Client: Which surface of the target does this minibinder cover? The target is a DUF2508 family protein from Clostridia, possibly a single domain of it.

Target sequence: MIKTKTKQEAKAGGKPTAMTVKDELRRIMAEMDCARNHFDQAVDPVLIDCYIYEINAAQLRYQFLLRRIKSQEL

Starting binder, 91 residues: DEEEEEEEKIEKEIAILLLAIAIEILKKAMDNGHEPRPRGIIAILAMIFQAFGSEDEDEEVVRVVKDDDDDGDDAVEALLDFLKELLKEIE

A model of the two together, with the target as the first chain:
């Protein structure tokens, strides 16, 4: 991957992909931070479980993204 | 290699966020009641293992988790202290 910003230059020659690697990572961070914010306010154990599942799903997407990155770069 | 450096920074930020979330979950379990939520703690620990992907850090966290088998309350406090130290190391 060439460039100062991997996703932008790698995508500049191709499709209008809104989901670059950096954008996807930021989205995952935002989802985790949002779940953390809700979790901080939660008192009900069922709500706490719900937000933990949301964080788990975001982490799984992070793992999938990492596998995509490795596959593309070899 | 500026691209790798930026991606590594973002990965570090995710690991720090996961660690902070784990700390908050443990504090919530202690505050909301005398009954911690082991399923939530295990899920957060699994996320930390994945975020680091290091054998050295895996070994340390596994050792703390094994000590968790004795008593739930003492184990939760020890885990919280370990996560705080890990967070300081990452930052």
């Amino acid at each position: 991957m060439i460039k100062t910003k991997t996703k932008q230059e790698a995508k500049a020659g191709g499709k209008p992909t809104a989901m670059t690697v950096k954008d996807e990572l930021r989205r995952i961070m935002a989802e985790m931070d949002c779940a953390r914010n809700h979790f901080d306010q939660a008192v009900d154990p069922v709500l706490i479980d719900c937000y933990i599942y949301e964080i788990n799903a975001a982490q799984l997407r992070y793992q999938f993204l990492l596998r995509r990155i490795k596959s593309q770069e070899l | 290699d500026e691209e790798e450096e930026e991606e590594e920074k973002i990965e570090k930020e995710i690991a720090i966020l996961l660690l902070a979330i784990a700390i908050e979950i443990l504090k919530k379990a202690m505050d909301n009641g005398h009954e911690p939520r082991p399923r939530g703690i295990i899920a957060i620990l699994a996320m930390i293992f994945q975020a680091f992907g290091s054998e050295d850090e895996d070994e340390e966290v596994v050792r703390v988790v094994k000590d968790d088998d004795d008593d739930g309350d003492d184990a939760v406090e020890a885990l919280l202290d370990f996560l705080k130290e890990l967070l300081k190391e990452i930052e």

Consultant: It covers a long, mostly helical face. The binder's first helix runs along target L25, M29, M32, Y62 and F39, with salt bridges to target K22 and R36. Its second helix meets target N56, Q59 and Q63. The structures are computed rather than measured, so read every effect on binding as a prediction.

Client: Hypothetically, would K28R with G40K make this binder worse at binding the target or better?

Consultant: Neither, by prediction. Arginine keeps the lysine's hydrogen bonds to the target backbone at D40 and A42 and adds one at F39. Binder K40, in the second helix, forms a salt bridge with target D49. Some packing on target Y62 and R36 is lost, perhaps offsetting those gains. The starting design stays as the baseline, our best so far.

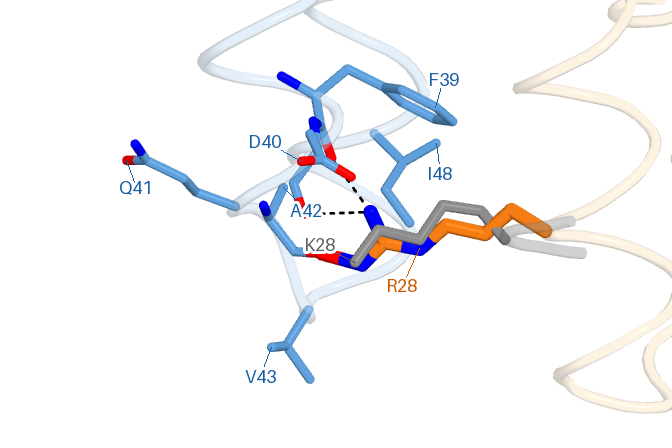
K28R beside target F39, D40 and A42, with the old side chain gray, the new one orange and target residues blue. Here and below, any dashes link polar atoms that lie close in one sampled model; the text goes by what most predictions agree on, which may be fewer bonds.

Client: Suppose I48L were present. Would this become a poorer binder?

Consultant: No, it is predicted to be about as good. Neither side chain at this second-helix position makes lasting contact with the target. Binder E11 and M47 lose some packing, at no apparent cost. The baseline stays.

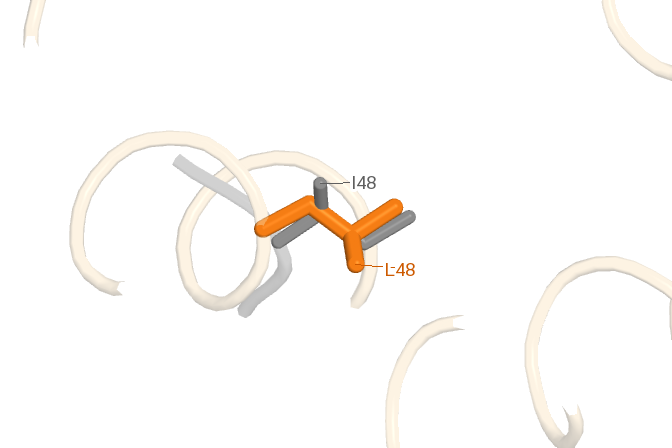
I48L on the binder, with no target residue near enough to be drawn.

Client: If A15D were the only difference from the baseline, would binding remain the same?

Consultant: No, it is predicted to increase. Alanine, in the first helix, has no stable contact, whereas aspartate hydrogen-bonds to target Y62. A carboxylate is a good acceptor for a tyrosine hydroxyl, which plausibly explains the gain, although other contacts shift too, including a new backbone hydrogen bond from binder A46 to target Q59. This mutant becomes the baseline.

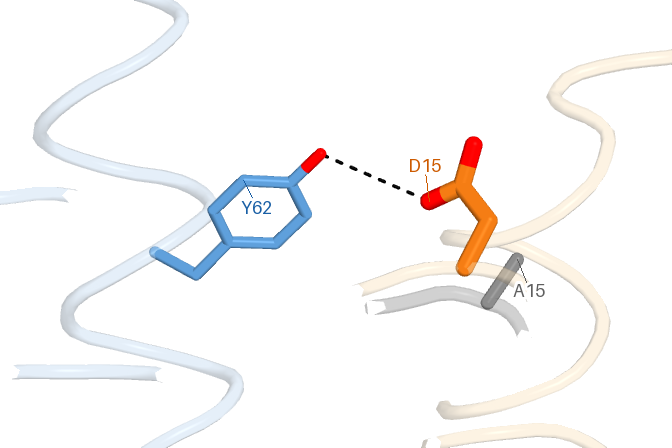
A15D beside target Y62.

Client: Would G40K on its own make binding worse or better?

Consultant: Neither, in the model. Glycine has no persistent contact, and lysine again forms a salt bridge with target D49. An exposed charge pair often barely repays the cost of shedding water and immobilizing a long side chain, which may be the case here. The mutation is not kept.

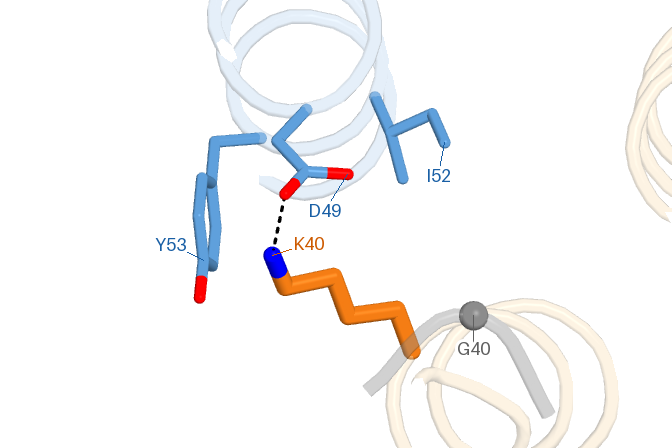
G40K with target D49, I52 and Y53.

Client: Suppose the binder carried D15E. Would it bind more poorly?

Consultant: No, expected binding is about as good as before. Glutamate preserves the hydrogen bond to target Y62 and also rests against that residue. The carboxylate seems to matter more than the length of its stalk. The baseline keeps D15.

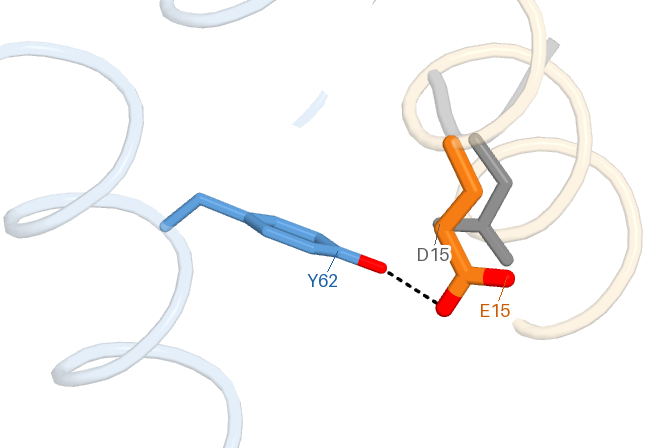
D15E next to target Y62.

Client: If D15F were the only change, would binding stay the same?

Consultant: No, predicted binding decreases. Phenylalanine cannot make the aspartate's hydrogen bond to target Y62, and although two aromatic rings could stack, it finds no stable contact at all. Losing that bond is a likely cause, though binder R39 also lets go of target Y53. D15 stays.

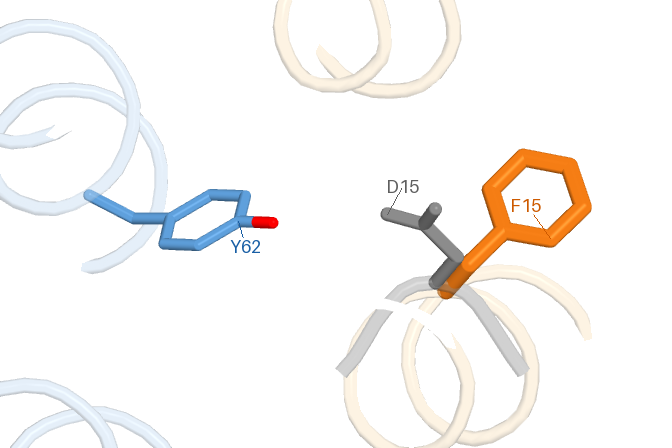
D15F with target Y62.

Client: Hypothetically, would E11K together with L17Q make binding worse or better?

Consultant: Worse, by prediction. In the first helix, E11 lies against target L25 and L66, while lysine keeps only L66. Binder L17 sits against target M32 and D33, which the more polar glutamine only grazes. Either loss of packing could be responsible, and this mutant cannot separate them. Neither mutation is kept.

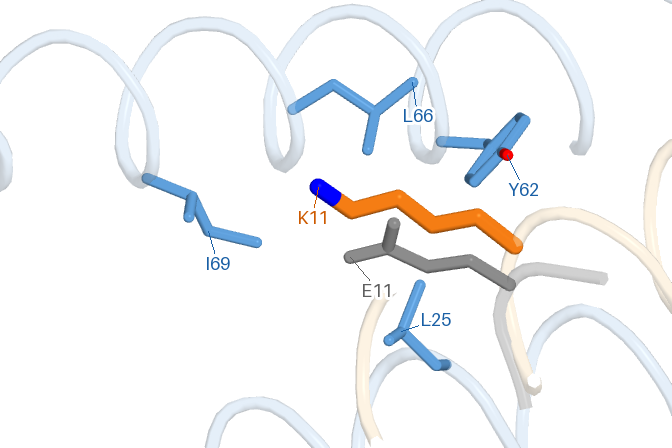
E11K among target L25, Y62, L66 and I69.

Client: Suppose I44L were present. Would the binder be poorer for it?

Consultant: No, it is predicted to be better. Isoleucine at this second-helix position has no consistent contact. Leucine nestles against target I55 and N56, with a backbone hydrogen bond to N56, and binder P38 gains contact with target D49 and I52. Moving the side chain's branch one carbon outward may let the helix seat more closely. The new baseline carries A15D and I44L.

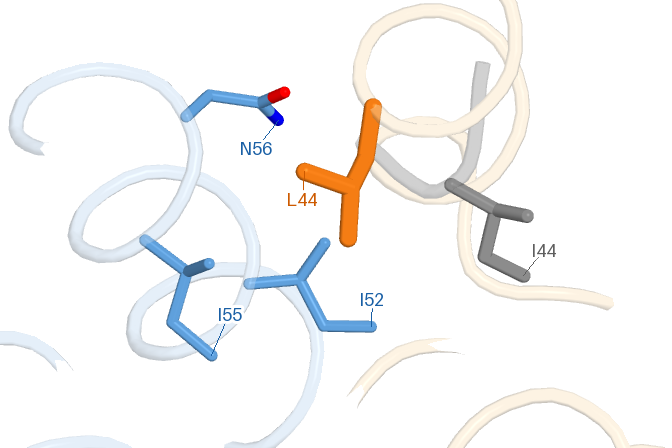
I44L with target I52, I55 and N56, the old binder laid onto the new pose.

Client: With E13L as the only difference from that baseline, would binding be unchanged?

Consultant: No, it is predicted to fall sharply. E13, in the first helix, only brushes target M29, and leucine might seem a natural partner for methionine. Yet the mutant cannot be placed reliably on the target, so contacts do not explain the drop. E13 stays.

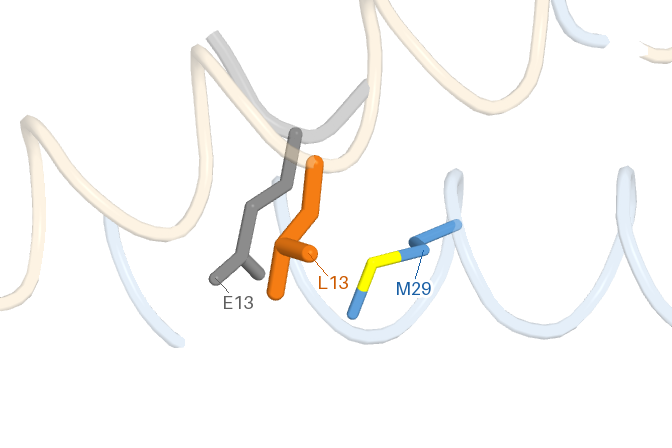
E13L near target M29.

Client: Would I25V make the binder worse or better?

Consultant: Neither, as modelled. Valine is one carbon smaller but still reaches target F39 and I52 from the first helix, as isoleucine does. This hydrophobic patch appears to accept either branched side chain. The baseline keeps I25.

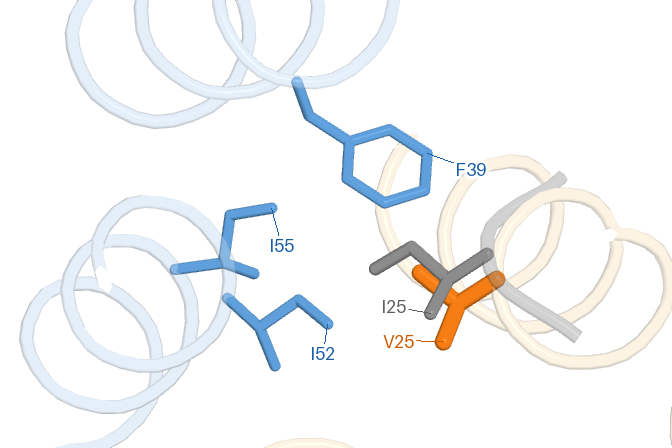
I25V with target F39, I52 and I55.

Client: Suppose D15I were introduced. Would binding be poorer?

Consultant: Yes, far poorer, according to the prediction. Isoleucine hardly reaches target Y62 and has no acceptor to replace the aspartate's. The backbone hydrogen bond between binder E11 and that tyrosine disappears as well. Alanine, phenylalanine and isoleucine all trail aspartate while glutamate matches it, suggesting that the hydroxyl wants a polar partner. The baseline stands.

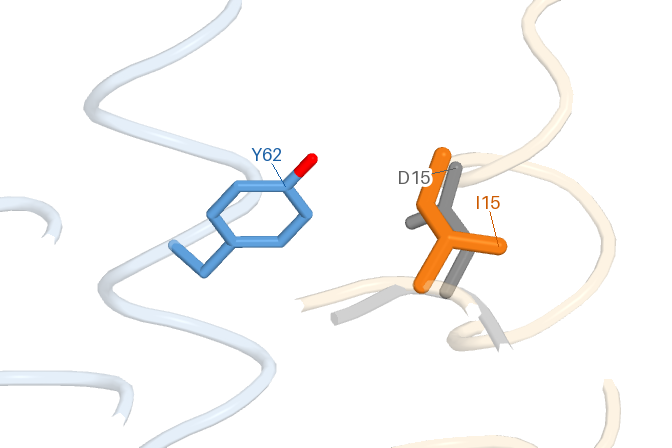
D15I beside target Y62.

Client: If I25W were the sole change, would binding hold steady?

Consultant: No, it is expected to decrease. Tryptophan touches target F39 and I52 just as isoleucine does, but binder P38 loses target I52, and binder R39 loses its backbone hydrogen bond to target D49. The bulky ring may push neighboring parts of the binder away. I25 stays.

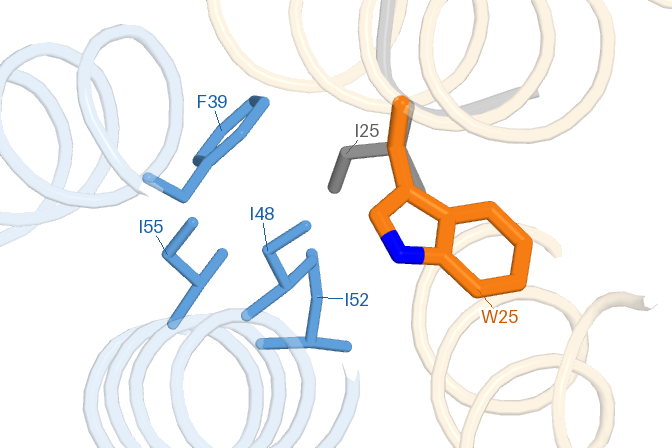
I25W among target F39, I48, I52 and I55.

Client: Hypothetically, would L44Q weaken binding or strengthen it?

Consultant: Weaken it, in the prediction. Glutamine lies against target I52, giving up leucine's packing on I55 and N56 and the backbone hydrogen bond to N56. Since isoleucine also does less well here, the site probably favors leucine's shape as well as its nonpolar character. The baseline keeps L44.

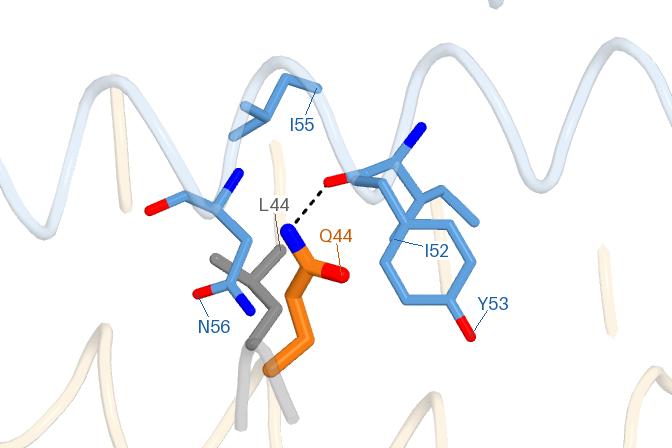
L44Q with target I52, Y53, I55 and N56.

Client: Suppose E7N and I14A were both present. Would this be a poorer binder?

Consultant: Yes, it is modelled as a poorer one. In the first helix, E7 rests on target V21, while asparagine merely skims target I69. Binder I14 fits among target L25, M29, M32 and Y62, and alanine retains only M29 and Y62. Underfilling that hydrophobic cluster is a plausible cost, but neither mutation is seen alone. Both are dropped.

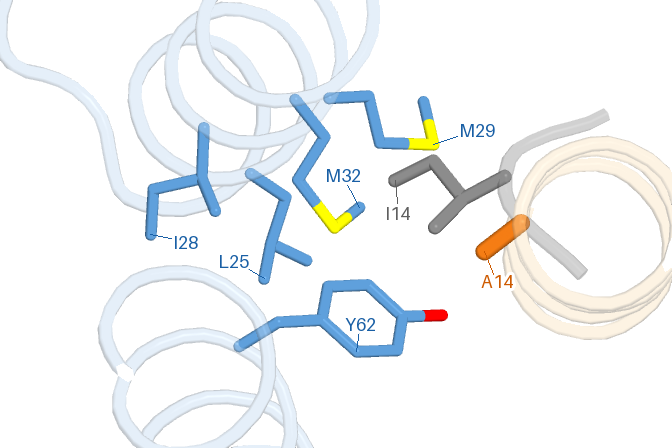
I14A among target L25, M29, M32 and Y62.

Client: If E13Y and E24I were the only differences, would binding remain the same?

Consultant: No, computed binding drops steeply. In the baseline's first helix, E13 grazes target M29, and E24 forms a salt bridge with target R36 while sitting near the like-charged D40. Isoleucine would remove both the attraction and the repulsion. The mutant has no trustworthy bound arrangement, so its contacts are unknown and neither mutation can be singled out. The baseline stays.

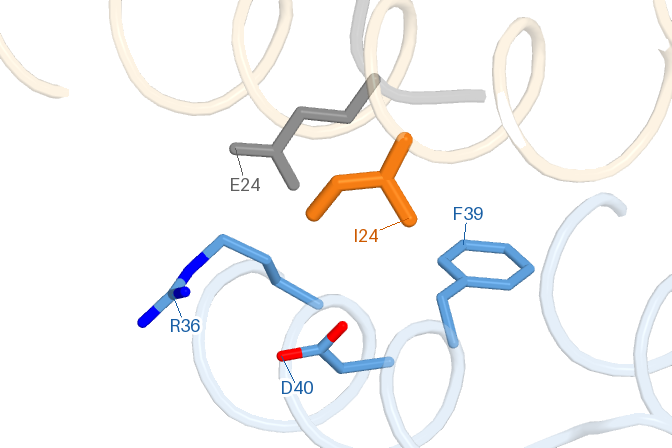
E24I near target R36, F39 and D40.

Client: Would E13L paired with M47Y make binding worse or better?

Consultant: Far worse, by prediction. Binder M47, in the second helix, lies along target N56, Q59 and L60, but the mutant's placement is too uncertain to say what tyrosine does there. E13L alone already causes a large predicted loss, so this tells us little about M47Y. Neither is carried forward.

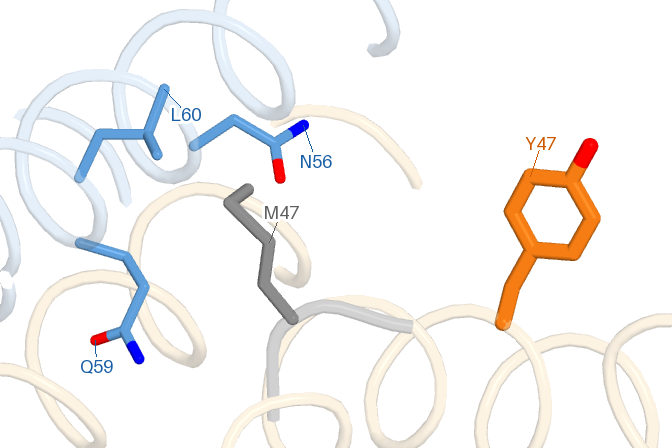
M47Y with target N56, Q59 and L60, the mutant laid onto the earlier design's pose.

Client: Suppose the binder had E4D. Would it bind less well?

Consultant: No, predicted binding is about the same. Near the start of the first helix, either acid sits close to target E73. Shortening the side chain presumably leaves any repulsion much as it is. The baseline keeps E4.

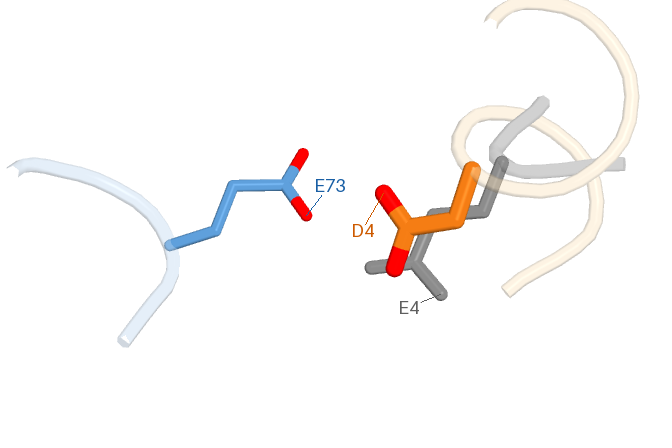
E4D near target E73.

Client: If K28R and M47T were the only differences from the baseline, would binding remain the same?

Consultant: No, it is predicted to increase greatly. Arginine keeps the lysine's packing on target F39 and I48 and its hydrogen bond to the A42 backbone, and adds one to the F39 backbone. Threonine keeps the methionine's contact with target Q59 and L60 and hydrogen-bonds to N56, though backbone hydrogen bonds from binder R39, G40 and L44 are lost. K28R brings no gain alongside G40K, hinting that threonine matters, but that comparison uses another baseline, so the credit belongs to the pair. Both are kept.

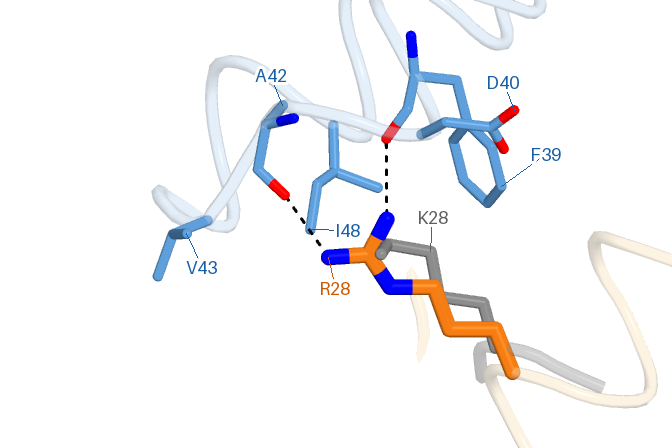
K28R with target F39, D40, A42, V43 and I48.

Client: Which design is best overall?

Consultant: That mutant, carrying A15D, K28R, I44L and M47T. It is predicted to bind far better than the start, and its interface is modelled with confidence.

Final sequence: DEEEEEEEKIEKEIDILLLAIAIEILKRAMDNGHEPRPRGIIALLATIFQAFGSEDEDEEVVRVVKDDDDDGDDAVEALLDFLKELLKEIE

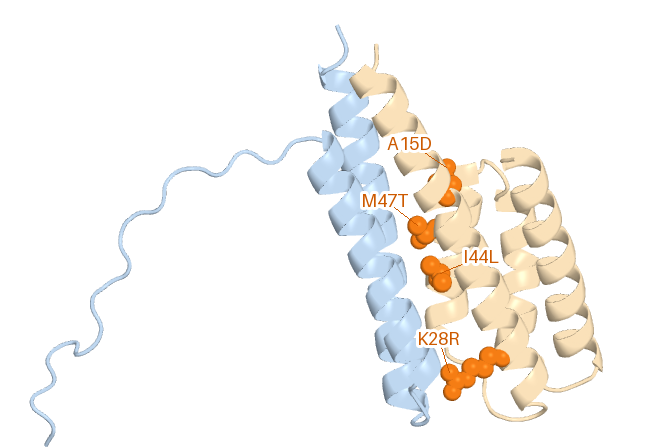
The whole final complex, with the target pale blue, the binder pale orange and side chains that differ from the start as orange spheres.

Client: What does this target want from a binder?

Consultant: The predictions favor a hydrophobic stripe on the first helix, with binder I10, I14, I21 and I25 covering the target from L25 and M32 to F39 and I52. Polar groups flank it: aspartate or glutamate at binder position 15 for target Y62, and glutamates facing target K22, R26 and R36. They also favor leucine at binder position 44, and the pairing of binder R28, which donates hydrogen bonds to the target backbone, with T47, whose hydroxyl suits target N56.

They disfavor nonpolar residues at binder position 15, glutamine at 44, leucine at 13 despite that position's slight contact, and tryptophan at 25, where isoleucine or valine suffices. Paired mutations that thin the first helix's packing also fare worse, and an added salt bridge to target D49 brings no predicted gain.